# A nanobody against a Rhodoplanes heme-binding protein

The target is a heme-binding protein from Rhodoplanes sp. Z2-YC6860.

Target sequence: MKDCIMRSSSTAAAYLIATVALLQPAHAEPPQGVVMVRDLSLQLAKQIAQAALDHCRAQNFKVGVSVVDRGAHVLISIRDDGTAHHVIELAERKAYTARIFRQTTGQFVDRIISNPRSQGLKDTKGVLASLGGVPIKVGDDTIGSVGVSGAPGGQNDEDCAAAGVAKVADQLK

Starting nanobody, numbered sequentially along the chain: QVQLVESGGGLVQAGGSLRLSCAASGSISRNSMMGWYRQAPGKQRELVAAIINGRVIYYADSVKGRFTLSRDNAKNTVYLQMNSLKPEDTAVYYCNVNLSSEYWGQGTQVTVSS

Backbone model:
């Protein structure tokens, strides 16, 4: 016999059992017109924000914290008592920057300093080239980010943001 | 891509010491966070210690004064010196890079017998 050409759709009834192994989920395409992506939940965003705040508080730093989802939409922002008016705006922009460029804002600043051709990236609307933003990842997939502002020096802001994510890293699945 | 190899686990008597190491391959910035987590049977994985560019930013309260985290940036390796070990320290220890990137090692078993 020339073939199992009978495995065409019109003969599927006769070969359906024989071709069951060929109908693997790995060959399934996503539904047309939609994609499925991981996104950060509000439940986890609240934990990250509180852990980042607590880490800063343990060092007597009073900060604002902002956590954004995959689309860079704010899920939660919290501000410690007595912090300056603008800390939430700065925290949000640091979170946005880490989300958009999929790197810490410290890495982003280093990138701009070391690569003159990247200088224009800091002029993107909503971006802030200042340390304190940390992406939230599942493997290589960035599903959100956290930004911190108000500590003395941007490295302290970024350490608090990083500590916040570290406290929940086992739940990033 | 980053690959992580943990080593230094084993069986030790209470009061003893172990030194865990985690060698990272691939391109890793010295400003990347590296850290150790542990998971005991039936428990959630917990952060033990974390370091950025030679600066330790975190120790769990249960290990302060007994564990020391250090980093050799030239070798892209972190070391966790564990002294005065207790049975409660029995767990699988996991190395992580960037803390938010899911670059995990395979884990190394630490067992502390009484």
């Amino acid at each position: 016999m020339k073939d199992c050409i009978m495995r065409s759709s019109s003969t599927a009834a006769a070969y359906l059992i024989a071709t069951v192994a060929l109908l693997q989920p790995a060959h399934a395409e996503p539904p047309q017109g939609v994609v499925m992506v991981r996104d950060l939940s509000l439940q986890l965003a609240k934990q990250i924000a509180q852990a980042a705040l607590d880490h800063c508080r343990a060092q007597n730093f009073k900060v604002g914290v902002s956590v954004v989802d995959r689309g860079a939409h704010v899920l939660i922002s919290i501000r410690d008592d007595g912090t300056a008016h603008h800390v939430i705006e700065l925290a949000e922009r640091k979170a946005y920057t880490a989300r958009i460029f999929r790197q810490t804002t410290g890495q982003f600043v280093d990138r701009i300093i070391s690569n003159p051709r990247s200088q224009g990236l800091k002029d993107t609307k909503g971006v802030l080239a200042s340390l304190g933003g940390v992406p939230i990842k599942v493997g290589d997939d960035t599903i959100g980010s956290v930004g911190v502002s108000g500590a003395p020096g941007g490295q302290n802001d970024e350490d608090c943001a990083a500590a916040g994510v570290a406290k929940v890293a086992d739940q990033l699945k | 891509q980053v690959q992580l190899v943990e080593s230094g686990g084993g069986l030790v008597q209470a009061g003893g010491s172990l030194r865990l190491s985690c060698a990272a391959s691939g391109s890793i910035s010295r400003n990347s966070m590296m850290g150790w987590y542990r998971q005991a049977p039936g428990k959630q994985r917990e952060l033990v210690a974390a370091i950025i560019n030679g600066r330790v930013i975190y120790y769990a309260d249960s290990v302060k004064g007994r564990f020391t985290l250090s980093r050799d940036n030239a070798k892209n390796t972190v070391y966790l010196q564990m002294n005065s070990l207790k049975p409660e320290d029995t767990a699988v220890y996991y190395c992580n890079v960037n803390l938010s990137s899911e670059y995990w090692g395979q884990g190394t078993q630490v067992t502390v017998s009484s």

All structures here are predicted, and every outcome is computed from them rather than measured.

## CDR2 and the helix bearing target D159

The first mutant, I57N+Y58E in the binder's CDR2, is a large predicted loss. In the starting design, I57 rests against target D159, and Y58 grazes target H55 and K167. The mutant cannot be placed reliably on the target. Losing nonpolar surface or adding a negative charge near D159 may be responsible, but the two substitutions cannot be judged separately.

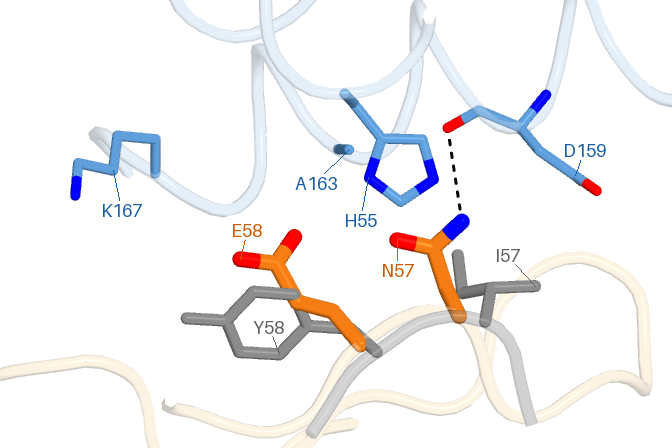
I57N+Y58E beside target H55, D159, A163 and K167, with old side chains in gray, new ones in orange and target residues in blue. In every panel, a dashed line is a polar contact in that particular model; a bond that most other predictions lack is treated as absent in the text.

I57V, also made from the starting design, is expected to help greatly. Valine keeps the contact with target D159 and adds A162 and A163. In CDR1, binder S29 and N31 gain contacts with target Q107 and G106, and binder R30 forms a salt bridge with target D110. Valine is one carbon smaller than isoleucine yet still nonpolar, which may let the binder settle closer to the helix. This mutant becomes the best design so far.

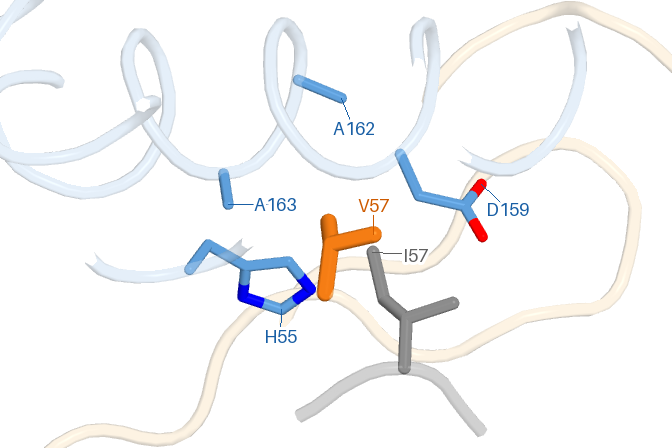
I57V with target H55, D159, A162 and A163.

## CDR3 near target A166

Adding S32E+L99I, in CDR1 and CDR3 respectively, brings a large predicted loss. Beforehand, binder S32 hydrogen-bonds to target Q107 and binder L99 lies against target A166. Afterward, no dependable binding mode emerges. Either the larger, charged glutamate or isoleucine's branch near the backbone could be at fault.

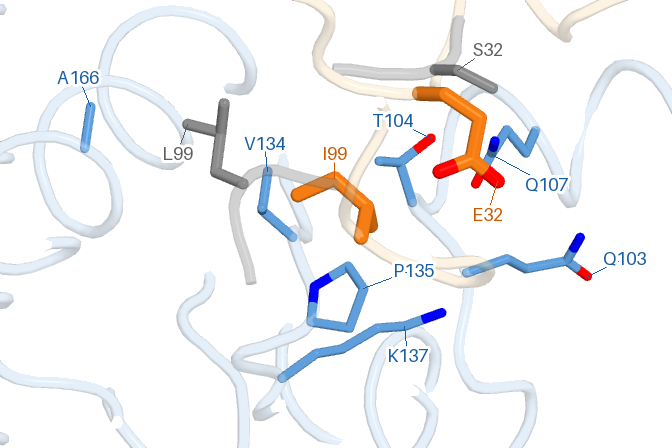
S32E+L99I laid onto the earlier design's pose, with target residues including Q107, V134 and A166.

L99F alone is expected to hurt badly. The ring touches target V165 and A169 as well as A166, but other contacts disappear: the salt bridge from binder R30 to target D110, a backbone hydrogen bond from binder L47 to target D170, and the packing of binder I52 against target E158. The bulkier residue seems to gain local contact at the expense of the wider fit.

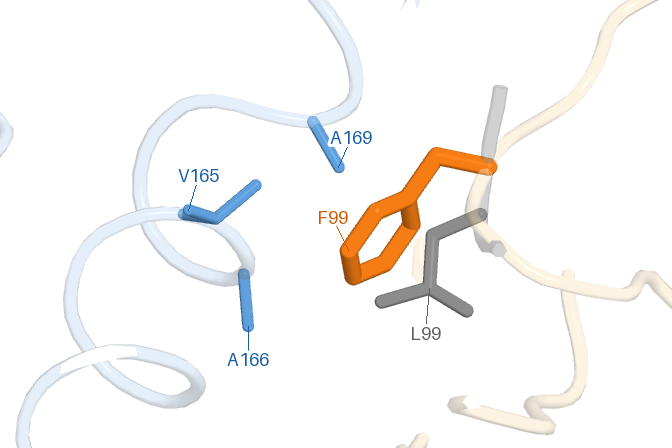
L99F with target V165, A166 and A169.

For L99R, the predicted loss is also large. Leucine's contact with target A166 gives way to a complex too uncertain to interpret. A long, charged side chain probably suits this nonpolar patch poorly. The best design so far still carries only I57V.

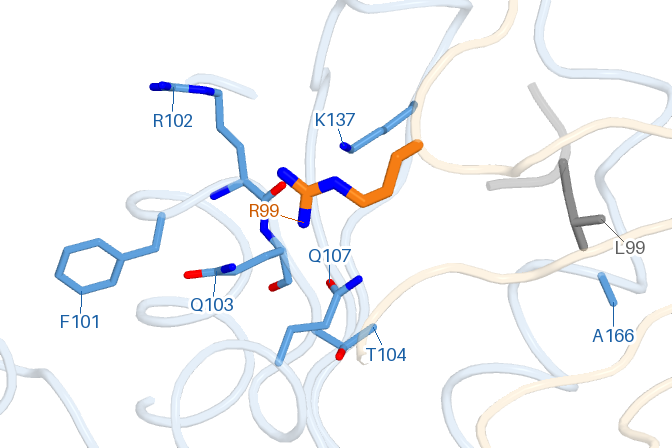
L99R laid onto the earlier design's pose, with target residues including T104, Q107, K137 and A166.

## CDR1 and target D110

The CDR1 substitution N31R is a predicted gain. Asparagine touches target G106 and Q107 and hydrogen-bonds to D110 and the G106 backbone. Arginine lies along all three and forms a salt bridge with D110, so a longer polar side chain may reach this site more comfortably. Elsewhere, binder E102 loses a salt bridge with target R38 and comes close to the like-charged target D140. N31R is carried forward with I57V.

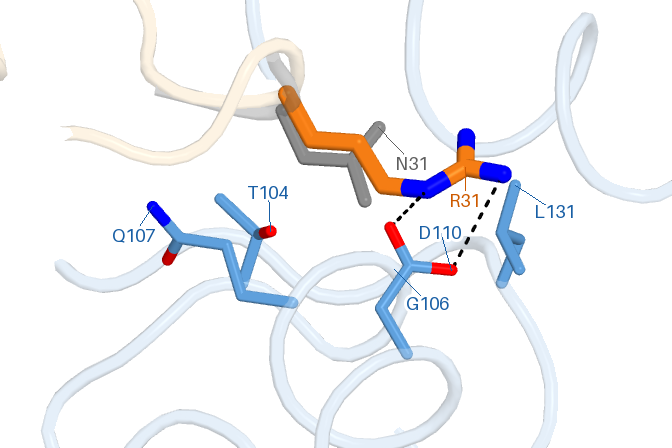
N31R with target T104, G106, Q107, D110 and L131.

## CDR3 and the target loop around G139

S101P+E102Q, both in CDR3, is expected to help. Binder S101 hydrogen-bonds to the backbone of target G139, whereas proline rests on target D140. Binder E102 sits against G139 and the acidic D140, whereas glutamine hydrogen-bonds to the backbones of target K137 and L172 and pairs its own backbone with that of G139. The binder shifts, bringing its M33 and Y37 into contact with target A166.

Relief of charge repulsion and a stiffer loop are both plausible reasons, and neither substitution can take sole credit. Both join the best design so far.

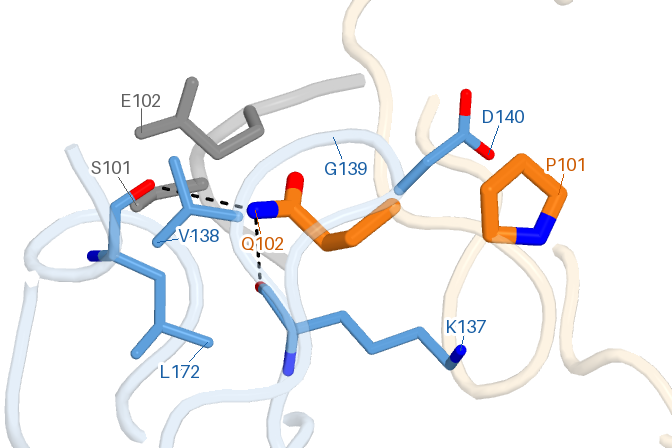
S101P+E102Q with target K137, V138, G139, D140 and L172, the old binder laid onto the new pose.

A large predicted loss follows from I52L+Q102L. At binder position 52 in CDR2, either residue only brushes the target near D159 and A162. Binder L102 keeps the backbone pairing with target G139 and packs against K137, V138 and L172, but it cannot make glutamine's side-chain hydrogen bonds. Their loss is a reasonable explanation, although I52L may contribute.

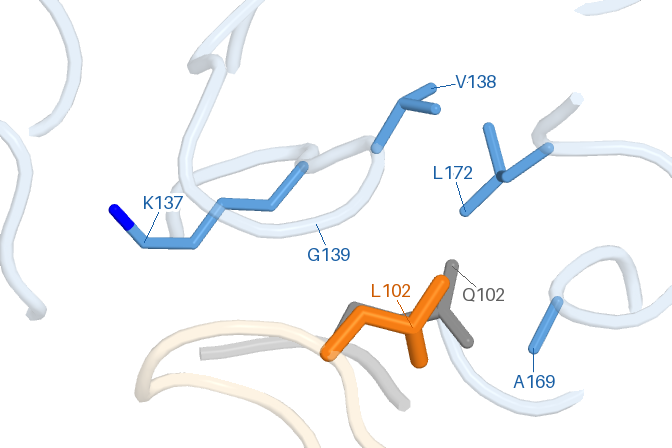
Q102L with target K137, V138, G139, A169 and L172.

## The charge pairs at target D159 and D110

R55S, in CDR2, is expected to hurt severely. Arginine leans on target Q155 and forms a salt bridge with target D159. Serine is short and neutral, and with it the model finds no convincing arrangement of the two proteins.

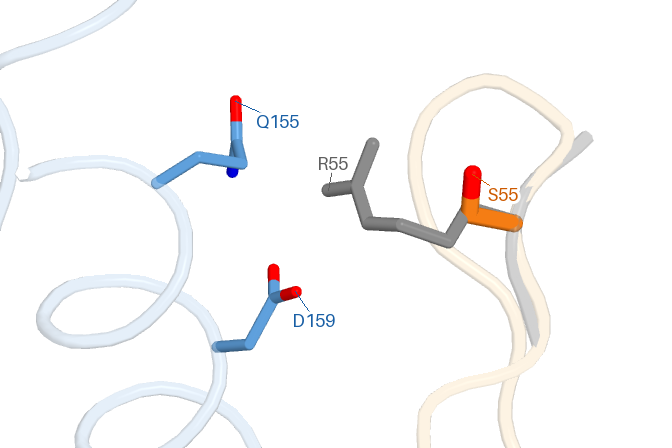
R55S laid onto the earlier design's pose, with target Q155 and D159.

With R55T+Y58Q, the result is again a large predicted loss. This mutant removes both the arginine paired with target D159 and the tyrosine that now hydrogen-bonds to target K167. Its position on the target is unresolved, and either substitution could matter.

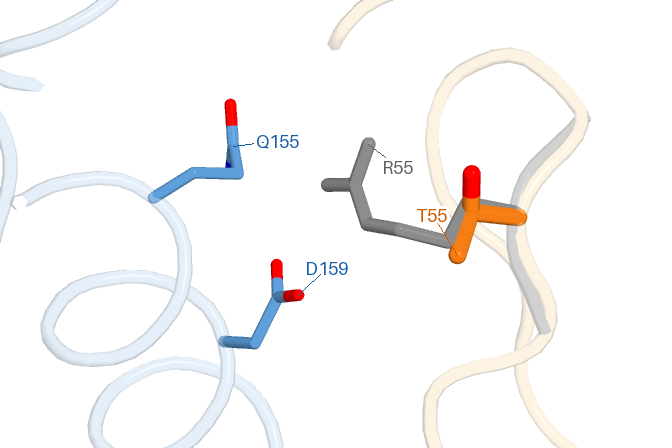
R55T laid onto the earlier design's pose, with target Q155 and D159.

R31G+Q102N, in CDR1 and CDR3, is expected to hurt a great deal. Glycine gives up the salt bridge with target D110 and scarcely reaches T104 and Q107. Asparagine touches target G139 but lacks glutamine's hydrogen bonds to the target backbone. The binder moves, and its M33 and Y37 lose hold of target A166. Shorter reach at either site could explain the result.

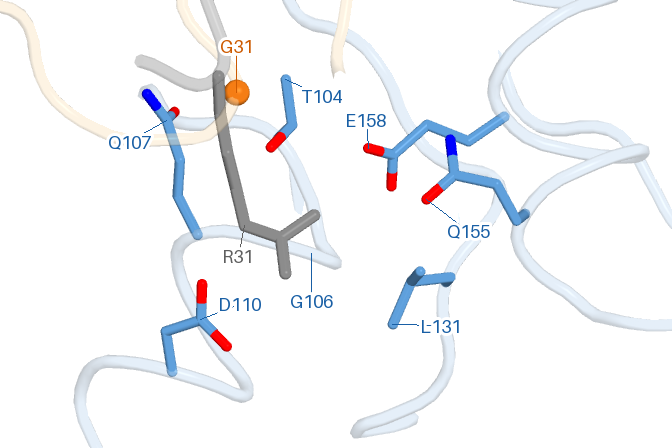
R31G with target residues including T104, G106, Q107 and D110.

The single substitution R55L gives a large predicted loss. Leucine offers more bulk than serine or threonine, yet it too leaves the binder without a reliable placement. All three lack arginine's length and positive charge, which suggests that the salt bridge to target D159 anchors CDR2. The best design so far keeps R55.

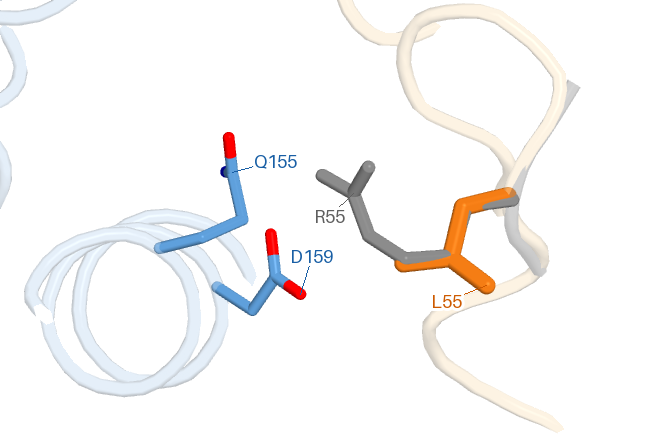
R55L laid onto the earlier design's pose, with target Q155 and D159.

## Around target Q107, A162 and A166

In CDR3, S100W is expected to hurt markedly. Serine hydrogen-bonds to target Q107, while tryptophan lies against target G139 in a shifted complex. Binder S29 also loses its bond to Q107, and binder M33 and Y37 part from target A166. The large ring probably cannot be accommodated where serine sits.

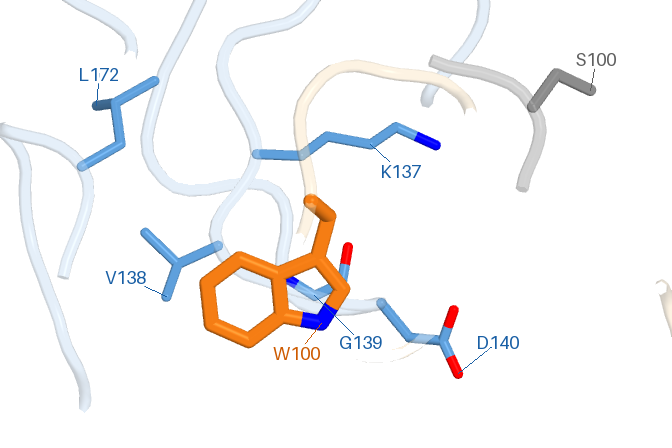
S100W with target K137, V138, G139, D140 and L172, the old binder laid onto the new pose.

I52V+L99V, in CDR2 and CDR3, produces a large predicted loss. Binder position 52 makes only glancing contact before and after. Binder L99, by now nestled among target T104, V134, A162 and V165, becomes a valine that merely skims Q107 and K137 as the binder shifts. The lost packing is the likelier cause, given the other mutants at position 99, but this pair does not isolate it.

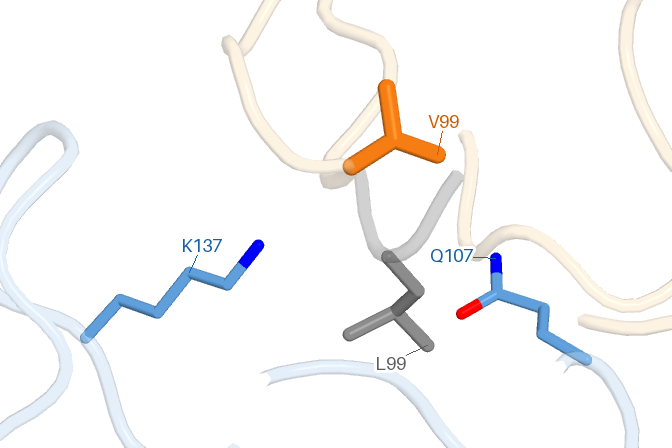
L99V with target Q107 and K137, the old binder laid onto the new pose.

R31Q, in CDR1, leaves predicted binding about the same. Glutamine replaces the salt bridge to target D110 with a hydrogen bond, and it bonds to the backbone of target Q107 instead of G106. This suggests that reach and hydrogen bonding matter more here than charge. With no clear gain, R31 stays.

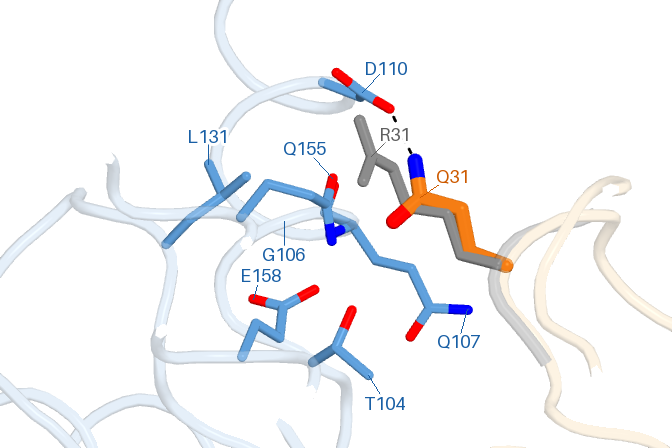
R31Q with target residues including G106, Q107 and D110.

M33F, also in CDR1, is expected to hurt greatly. Methionine spans target A162 and A166, while phenylalanine touches only A166. Binder S29 loses its hydrogen bond to target Q107, and binder R31 leaves target G106. A rigid ring may displace the loop where a flexible chain can follow the helix surface.

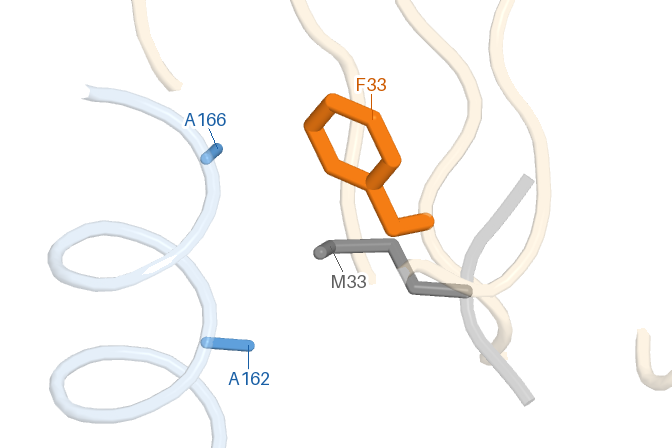
M33F with target A162 and A166.

## The interface as a whole

The best design overall is N31R+I57V+S101P+E102Q. It is a large predicted gain over the starting nanobody, and its interface is modelled with confidence.

Final sequence: QVQLVESGGGLVQAGGSLRLSCAASGSISRRSMMGWYRQAPGKQRELVAAIINGRVVYYADSVKGRFTLSRDNAKNTVYLQMNSLKPEDTAVYYCNVNLSPQYWGQGTQVTVSS

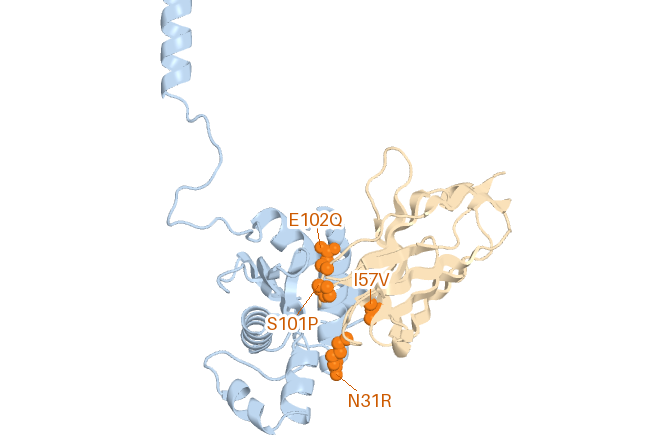
The whole final complex, with the target in pale blue, the binder in pale orange and the side chains that differ from the start as orange spheres.

Against the target helix carrying A162, V165 and A166, the predictions favor nonpolar side chains of closely matched size: leucine at binder position 99, methionine at 33 and valine at 57. The binder's framework residues Y37, R45, L47 and W104 extend this contact across target A166, A169 and D170.

Around that center, they favor polar groups that reach their partners. These are arginine at binder position 55 for target D159, a long hydrogen-bond donor such as arginine or glutamine at 31 for target D110, and a small serine at 100 for target Q107. Binder P101 and Q102 are favored as a pair, with the neutral amide bonding to the target backbone beside the acidic D140.

The predictions argue against aromatic rings at binder positions 33, 99 and 100, arginine at 99, and shorter, neutral residues at 55. Replacing binder S32, I52, Y58 or Q102 also calls for caution, though that evidence comes only from double mutants. Extra contact at one position is not enough to justify a substitution, since it can come at the cost of interactions across the rest of the interface.